The binder covered a largely helical, hydrophobic face of a tetratricopeptide repeat protein from Hyphomicrobiales. Much of that surface lay along a helix near the target's N terminus, bordered by charged residues, and the rest was a neighboring patch of aromatic and aliphatic side chains.

Target sequence: MMMDIVADVLLMLSSFALRTQFLEKATFYSRVGVALYPEDVRLREIYAYALLVDGKIAEAKDALESITSNSRNVAFLRMKILLQLSPPSGERQNAIKIYLRKEYV

The starting design was a 71-residue minibinder with three helices: MSEFDEYEELALKILEIWEKANDEQKEAIRKVVRGYTNIPFTDNPQGAEVLKALRKEAISEFESVIEKLES

Co-folded model of the target and the binder:
């Protein structure tokens, strides 16, 4: 893929909006980003996060199912979704352990 | 006039000047933007305050690069 600033700008706008109480902007820019750049995993990650913050847990889970990467962000999202949907289980404990591993960079 | 509106306006202005920029200018823009794209996910309450500080820093850097390229 050639360098593309638009995906980076959409990711920035989504990321800064989401944790600073501008959820509607975060959802908008991440959804646009996924539509324009469906192969950019970072935009799928932030879109899933926006859905999770919005309380749309099933939609967040569905958005994550298409992501094949094992980034720390994906591990965080999988852990959060299982904490919301599941009683204590081996799967849930494993998701917590994966997120807490320090080998991510 | 929210705190996000100022940041949003400058970020979208970056897209406008990117379209007219030559390769050296595009690399300068990309380096500035890339400094703000790799933010790890966390529930830590202090994470929001760190992001607000980074947003203010981004505003300053975006203003600087825009001013340089439009002069």
């Amino acid at each position: 893929m050639m360098m593309d600033i638009v995906a980076d700008v959409l990711l920035m706008l989504s990321s800064f909006a989401l944790r600073t109480q501008f959820l509607e902007k975060a959802t908008f820019y991440s959804r646009v980003g996924v539509a324009l750049y469906p192969e950019d995993v970072r935009l799928r990650e932030i879109y899933a996060y926006a859905l999770l913050v919005d309380g749309k847990i099933a939609e967040a889970k569905d958005a994550l199912e298409s992501i094949t990467s094992n980034s720390r962000n994906v591990a965080f999202l999988r852990m959060k979704i299982l904490l919301q949907l599941s009683p204590p289980s081996g799967e849930r404990q494993n998701a917590i352990k994966i997120y807490l591993r320090k080998e991510y960079v | 006039m929210s705190e996000f509106d100022e940041y949003e306006e400058l970020a979208l202005k970056i897209l406008e000047i990117w379209e007219k920029a030559n390769d050296e200018q595009k690399e300068a823009i990309r380096k500035v933007v890339r400094g703000y794209t790799n933010i790890p996910f966390t529930d830590n309450p202090q994470g929001a305050e760190v992001l607000k500080a980074l947003r203010k820093e981004a505003i300053s850097e975006f203003e600087s690069v825009i001013e340089k390229l439009e002069s």

All structures and outcomes here came from computer prediction, and none was confirmed by experiment.

## Design 1: P40A and L51W

In the binder's loop, P40 only grazed the target's N73, while L51 in helix 3 rested on the target's F16 and R19. I'd call P40A with L51W a predicted winner for binding, and both replacements were carried forward.

A40 made only light contact, but W51 lay against R19 and hydrogen-bonded to its backbone. Binder T37 also gained a backbone hydrogen bond with the target's S15. Tryptophan offers a donor that leucine lacks, and removing proline may have freed the loop, so either could have helped.

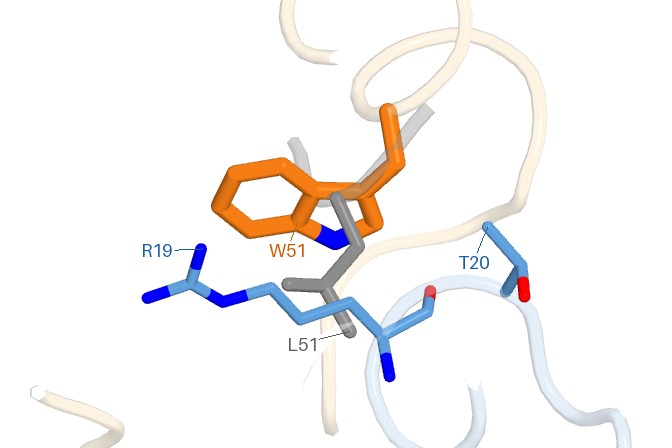
L51W beside the target's R19 and T20, with the old binder laid onto the new pose, the old side chain gray, the new one orange and target residues blue. Each close-up shows one of several predicted models, with close polar atoms joined by dashes; only those that persist from model to model count as bonds in the text.

## Design 2: W18F and F41N

Binder W18 covered the target's M2, D4 and I5. Binder F41 sat in a pocket formed by the target's E45, I46, Y49, N73, F76 and L77, with a backbone hydrogen bond to N73. Judged against the best design so far, the pair conferred diminished predicted binding.

F18 reached only I5, and N41 had no lasting contact. A small polar amide is a poor substitute for a ring in a greasy pocket, though both losses may have mattered.

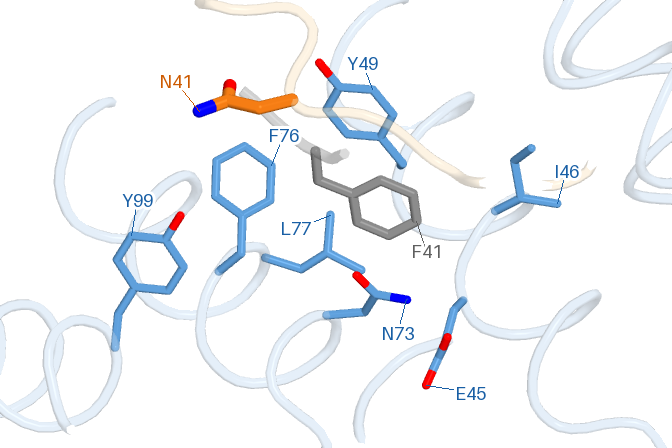
F41N with the target's E45, I46, Y49, N73, F76 and L77.

## Design 3: F41Y and T42V

Binder F41 was replaced again, along with T42, which made a backbone hydrogen bond with the target's Y49. After F41Y and T42V, the binder was predicted to bind more loosely than the best design so far.

Y41 left the pocket and merely brushed the target's R19, which V42 also touched. Perhaps the pocket could not accommodate a hydroxyl, or the branched, nonpolar valine favored another loop shape.

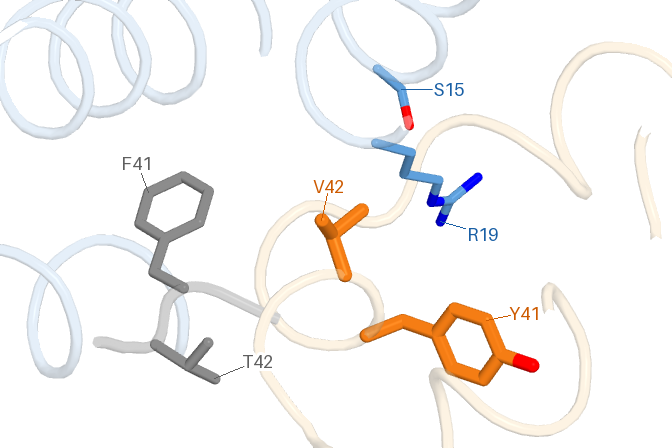
F41Y and T42V near the target's S15 and R19, with the old binder laid onto the new pose.

## Design 4: D23E and F41W

Binder D23 lay at the fringe of the target's M2, and F41 filled its pocket. Set against the best design so far, this variant was predicted to be a weaker binder.

E23 stayed peripheral. W41 touched the same pocket residues as phenylalanine but lacked the hydrogen bond to N73. The larger ring may have fitted less comfortably, a reminder that touching the same residues need not mean fitting equally well.

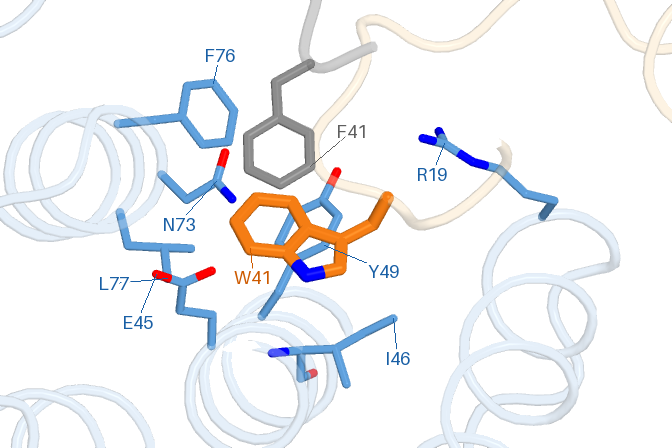
F41W among the target's E45, I46, Y49, N73, F76 and L77, with the old binder laid onto the new pose.

## Design 5: F4Y and P45W

Binder F4 nestled among the target's L13, F16, A17, F22, K25 and Y29, while binder P45 skimmed the target's Q21. The binder bearing F4Y and P45W was predicted to stick far worse than the best design so far.

Y4 hydrogen-bonded to the L13 backbone, and W45 met the target's Y49 and N73. However, the binder shifted, and its V33 and Y36 lost the target's M12 and F16, respectively. The new contacts probably came at the expense of the overall fit.

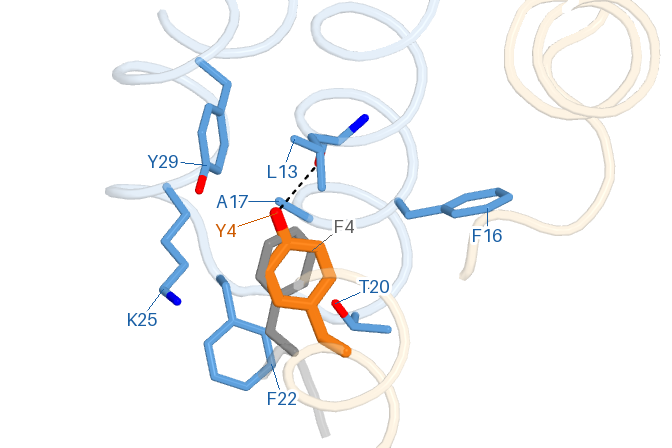
F4Y with the target's L13, F16, A17, T20, F22, K25 and Y29.

## Design 6: Y7K and T37V

Binder Y7 leaned on the target's F16. Binder T37 touched the target's L11 and M12 and made its backbone hydrogen bond with S15. According to the prediction, this variant bound far worse than the best design so far.

K7 still reached F16, but V37 lost M12 and the S15 bond, and the binder moved on the target. Valine resembles threonine without its hydroxyl, which may have helped shape the loop. Placing a charged lysine against a hydrophobic surface could also have been costly.

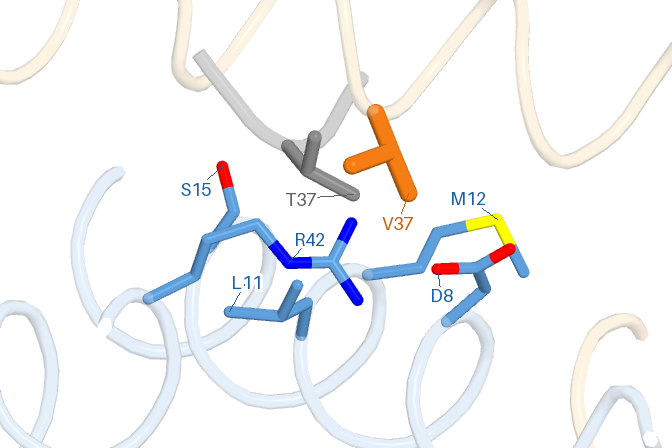
T37V with the target's D8, L11, M12, S15 and R42.

## Design 7: F4V and A48V

Binder F4 occupied the hollow around the target's L13 and F22, whereas binder A48 had no consistent contact. I'd call F4V with A48V a predicted loser against the best design so far.

V48 stayed clear of the target, and V4 kept only F22 and K25. Valine was probably too short to fill the space the ring had occupied.

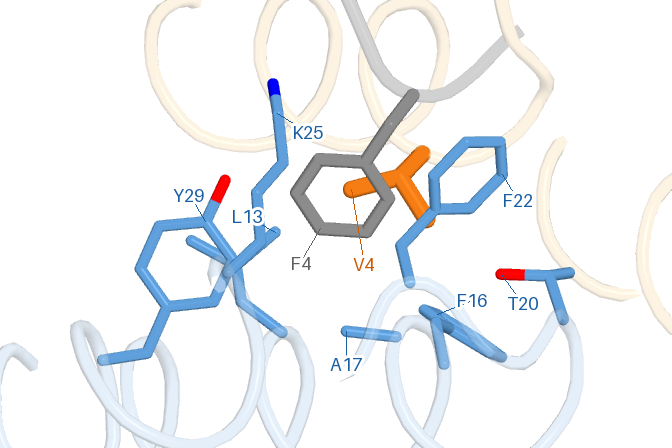
F4V with the target's L13, F16, A17, T20, F22, K25 and Y29.

## Design 8: E8N and A48H

Binder E8 formed a salt bridge with the target's K25 and a hydrogen bond with its Y29, while binder A48 stood apart. Judged against the best design so far, these replacements conferred diminished binding in the model.

N8 kept the hydrogen bond but, being neutral, lost the salt bridge. H48 reached the target's F22, while binder F4 lost the target's L13, F16 and A17. Both the missing charge and the disturbed ring were plausible costs.

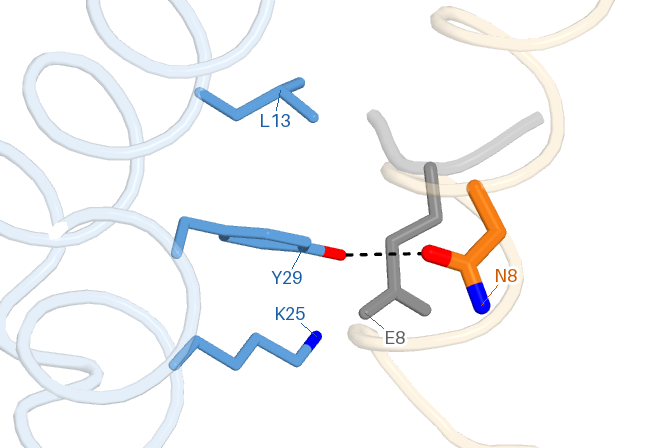
E8N with the target's L13, K25 and Y29.

## Design 9: F4W and D43L

Binder F4 sat in its hollow, and binder D43 lay against the target's F76 while forming a salt bridge with its K80. After F4W and D43L, the binder was expected to bind far more loosely than the best design so far.

W4 kept most of the ring's contacts. L43 touched the target's Y49 and F76 but could not pair with K80, and binder T37 lost its bond with S15. The lost charge pair was a likely contributor, although tryptophan's bulk could not be ruled out.

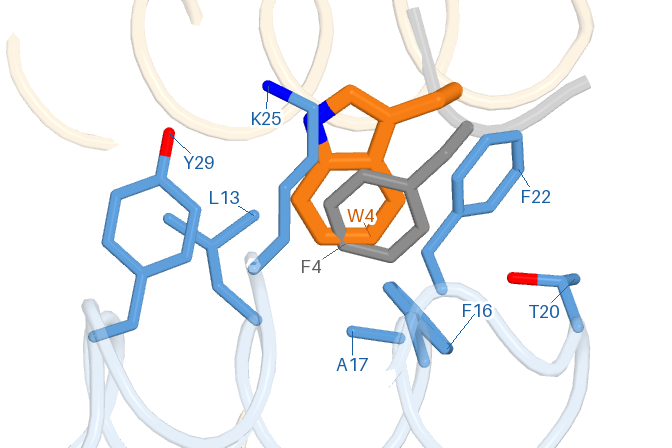
F4W with the target's L13, F16, A17, T20, F22, K25 and Y29.

## Design 10: E8T and L15Y

Binder E8 linked the target's K25 and Y29, and binder L15 lightly touched the target's I5, V6 and V9. This variant was modelled as a weaker binder than the best design so far.

Y15 settled against I5 and V6, but T8 lost both polar links, and binder F4 slipped off the target's L13 and F16. Threonine probably lacked both the reach and the charge for this site.

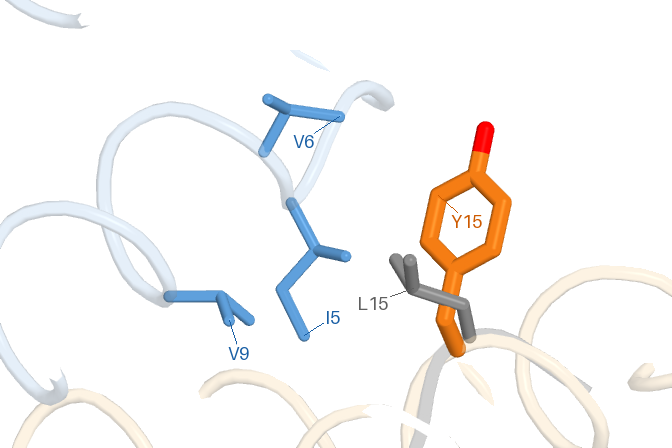
L15Y with the target's I5, V6 and V9.

## Design 11: E8F and W18Y

Binder E8 was replaced once more, together with W18, which covered the target's M2, D4 and I5. The binder bearing E8F and W18Y was expected to stick worse than the best design so far.

F8 lay against the target's L13 and Y29 without polar bonds, and Y18 reached only I5. Extra hydrophobic contact apparently did not repay the lost salt bridge and reduced coverage of the target's N terminus.

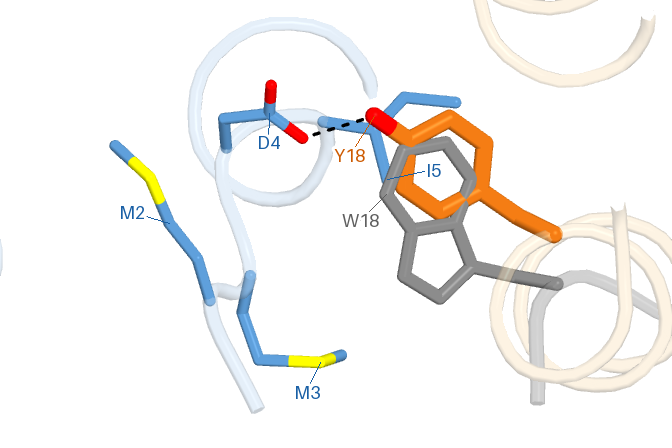
W18Y with the target's M2, M3, D4 and I5.

## Design 12: Y7L and W51N

Binder Y7 touched only the target's F16, while binder W51 lay along the target's R19 and bonded to its backbone. According to the prediction, this variant bound better than the best design so far, and both replacements were kept.

L7 spanned the target's M12, L13 and F16. N51 kept the backbone bond and added a further hydrogen bond to R19, which binder Q46 now engaged too. Leucine plausibly suited the hydrophobic ridge and asparagine the arginine, but their contributions could not be separated.

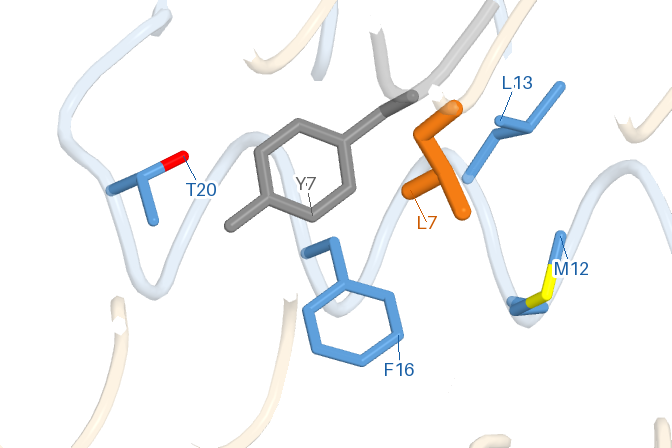
Y7L with the target's M12, L13, F16 and T20.

## Design 13: E19L and V33D

Binder E19 had no lasting contact, and binder V33 rested on the target's D8 and V9. I'd call E19L with V33D a heavy predicted loser against the best design so far.

Neither new side chain engaged the target, and binder R30 lost a salt bridge with D8. Aspartate was probably unwelcome beside another acid and a hydrophobic valine.

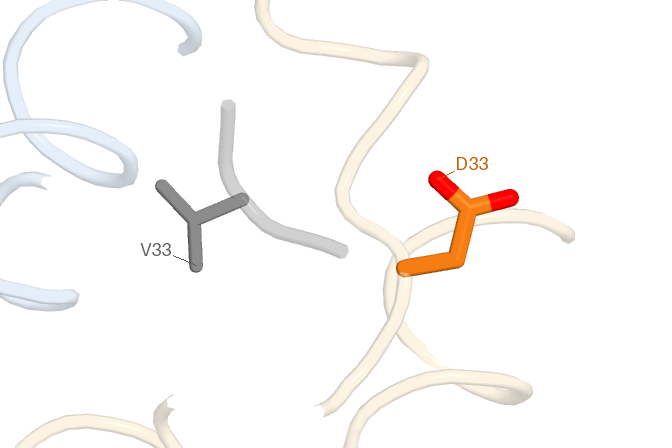
V33D, with the old binder laid onto the new pose and no target residue close enough to be drawn.

## Design 14: T37A and L54F

Binder T37 touched the target's L11 and M12, and binder L54 touched the target's F16 and R19. Judged against the best design so far, the pair conferred greatly diminished predicted binding.

A37 kept the backbone bond with the target's S15 but lost M12, and F54 lost F16. Binder N38 and Q46 also lost their hydrogen bonds to R19. A smaller residue at 37, a larger one at 54, or both may have unsettled the loop.

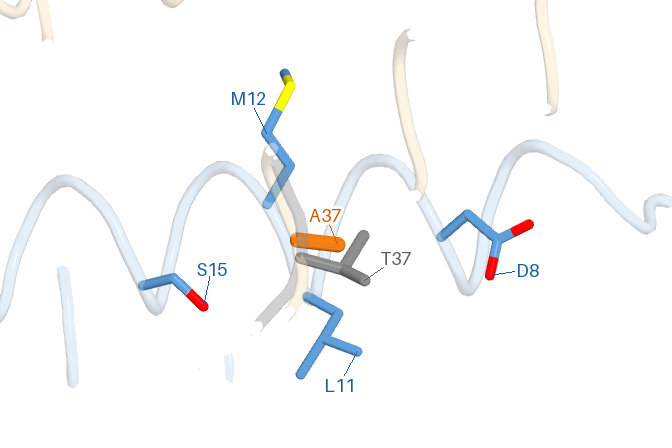
T37A with the target's D8, L11, M12 and S15.

## Design 15: T37D and L54F

The same binder positions changed, T37 beside the target's L11 and M12 and L54 beside its F16 and R19. After T37D and L54F, the binder was predicted to bind more loosely than the best design so far.

D37 also lost M12 but formed a salt bridge with the target's R42, and F54 retained F16. Because the previous design shared L54F, the smaller penalty pointed to aspartate being preferable to alanine here, perhaps through that charge pair.

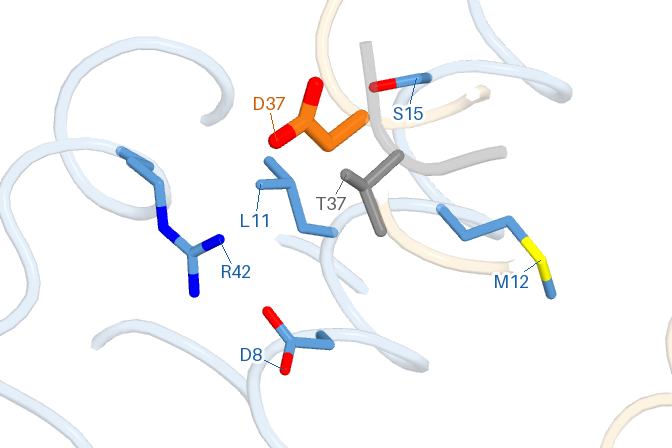
T37D with the target's D8, L11, M12, S15 and R42.

## Design 16: Y36H and R55L

Binder Y36 and R55 both touched the target's F16, and R55 also hydrogen-bonded to the target's T20. Set against the best design so far, this variant was predicted to be a stronger binder, and both replacements were kept.

H36 and L55 still touched F16, but the T20 bond disappeared, and binder L54 lost its contacts. These changes did not explain the gain. Removing a positive charge near the target's R19 was one possibility.

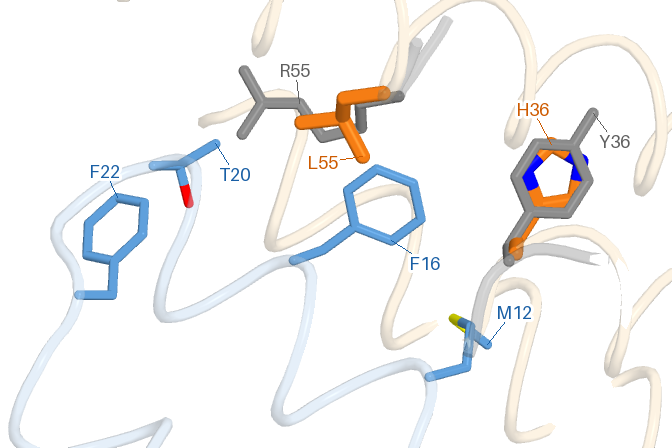
R55L and Y36H with the target's M12, F16, T20 and F22.

## What the target wanted

Design 16 was the overall best and was predicted to bind far better than the start, with a confidently modelled interface. It carried Y7L, Y36H, P40A, L51N and R55L.

Final sequence: MSEFDELEELALKILEIWEKANDEQKEAIRKVVRGHTNIAFTDNPQGAEVNKALLKEAISEFESVIEKLES

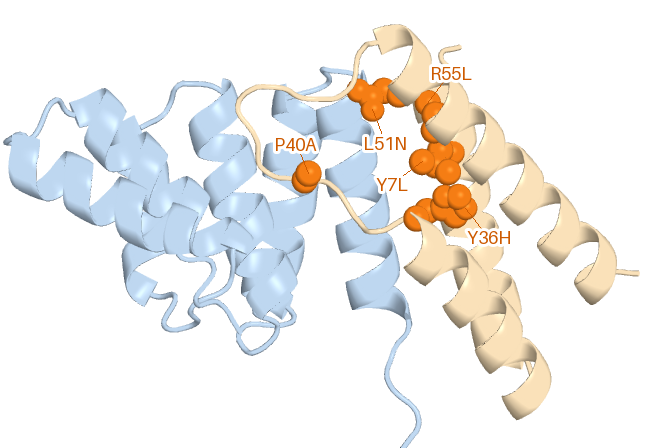
The whole final complex, with the target pale blue, the binder pale orange and side chains that differ from the start shown as orange spheres.

Replacements always came in pairs, so preferences at single positions remained inferences. The predictions favored phenylalanine at binder position 4, in the hollow around the target's L13 and F22, and at 41, in the pocket lined by the target's I46, Y49, F76 and L77. They favored tryptophan at 18 over the target's N terminus, leucines at 7 and 55 against the target's F16, and valine at 33 by the target's V9.

Around this hydrophobic core, they favored acids at binder positions 8 and 43 for the target's K25 and K80, threonine at 37 beside the target's L11 and M12, and a hydrogen-bonding residue such as asparagine at 51 for the target's R19. The changes to avoid, by these predictions, were resizing or adding polarity to the anchoring phenylalanines, trading salt bridges for hydrophobic contact, and placing an acid at 33 next to the target's D8.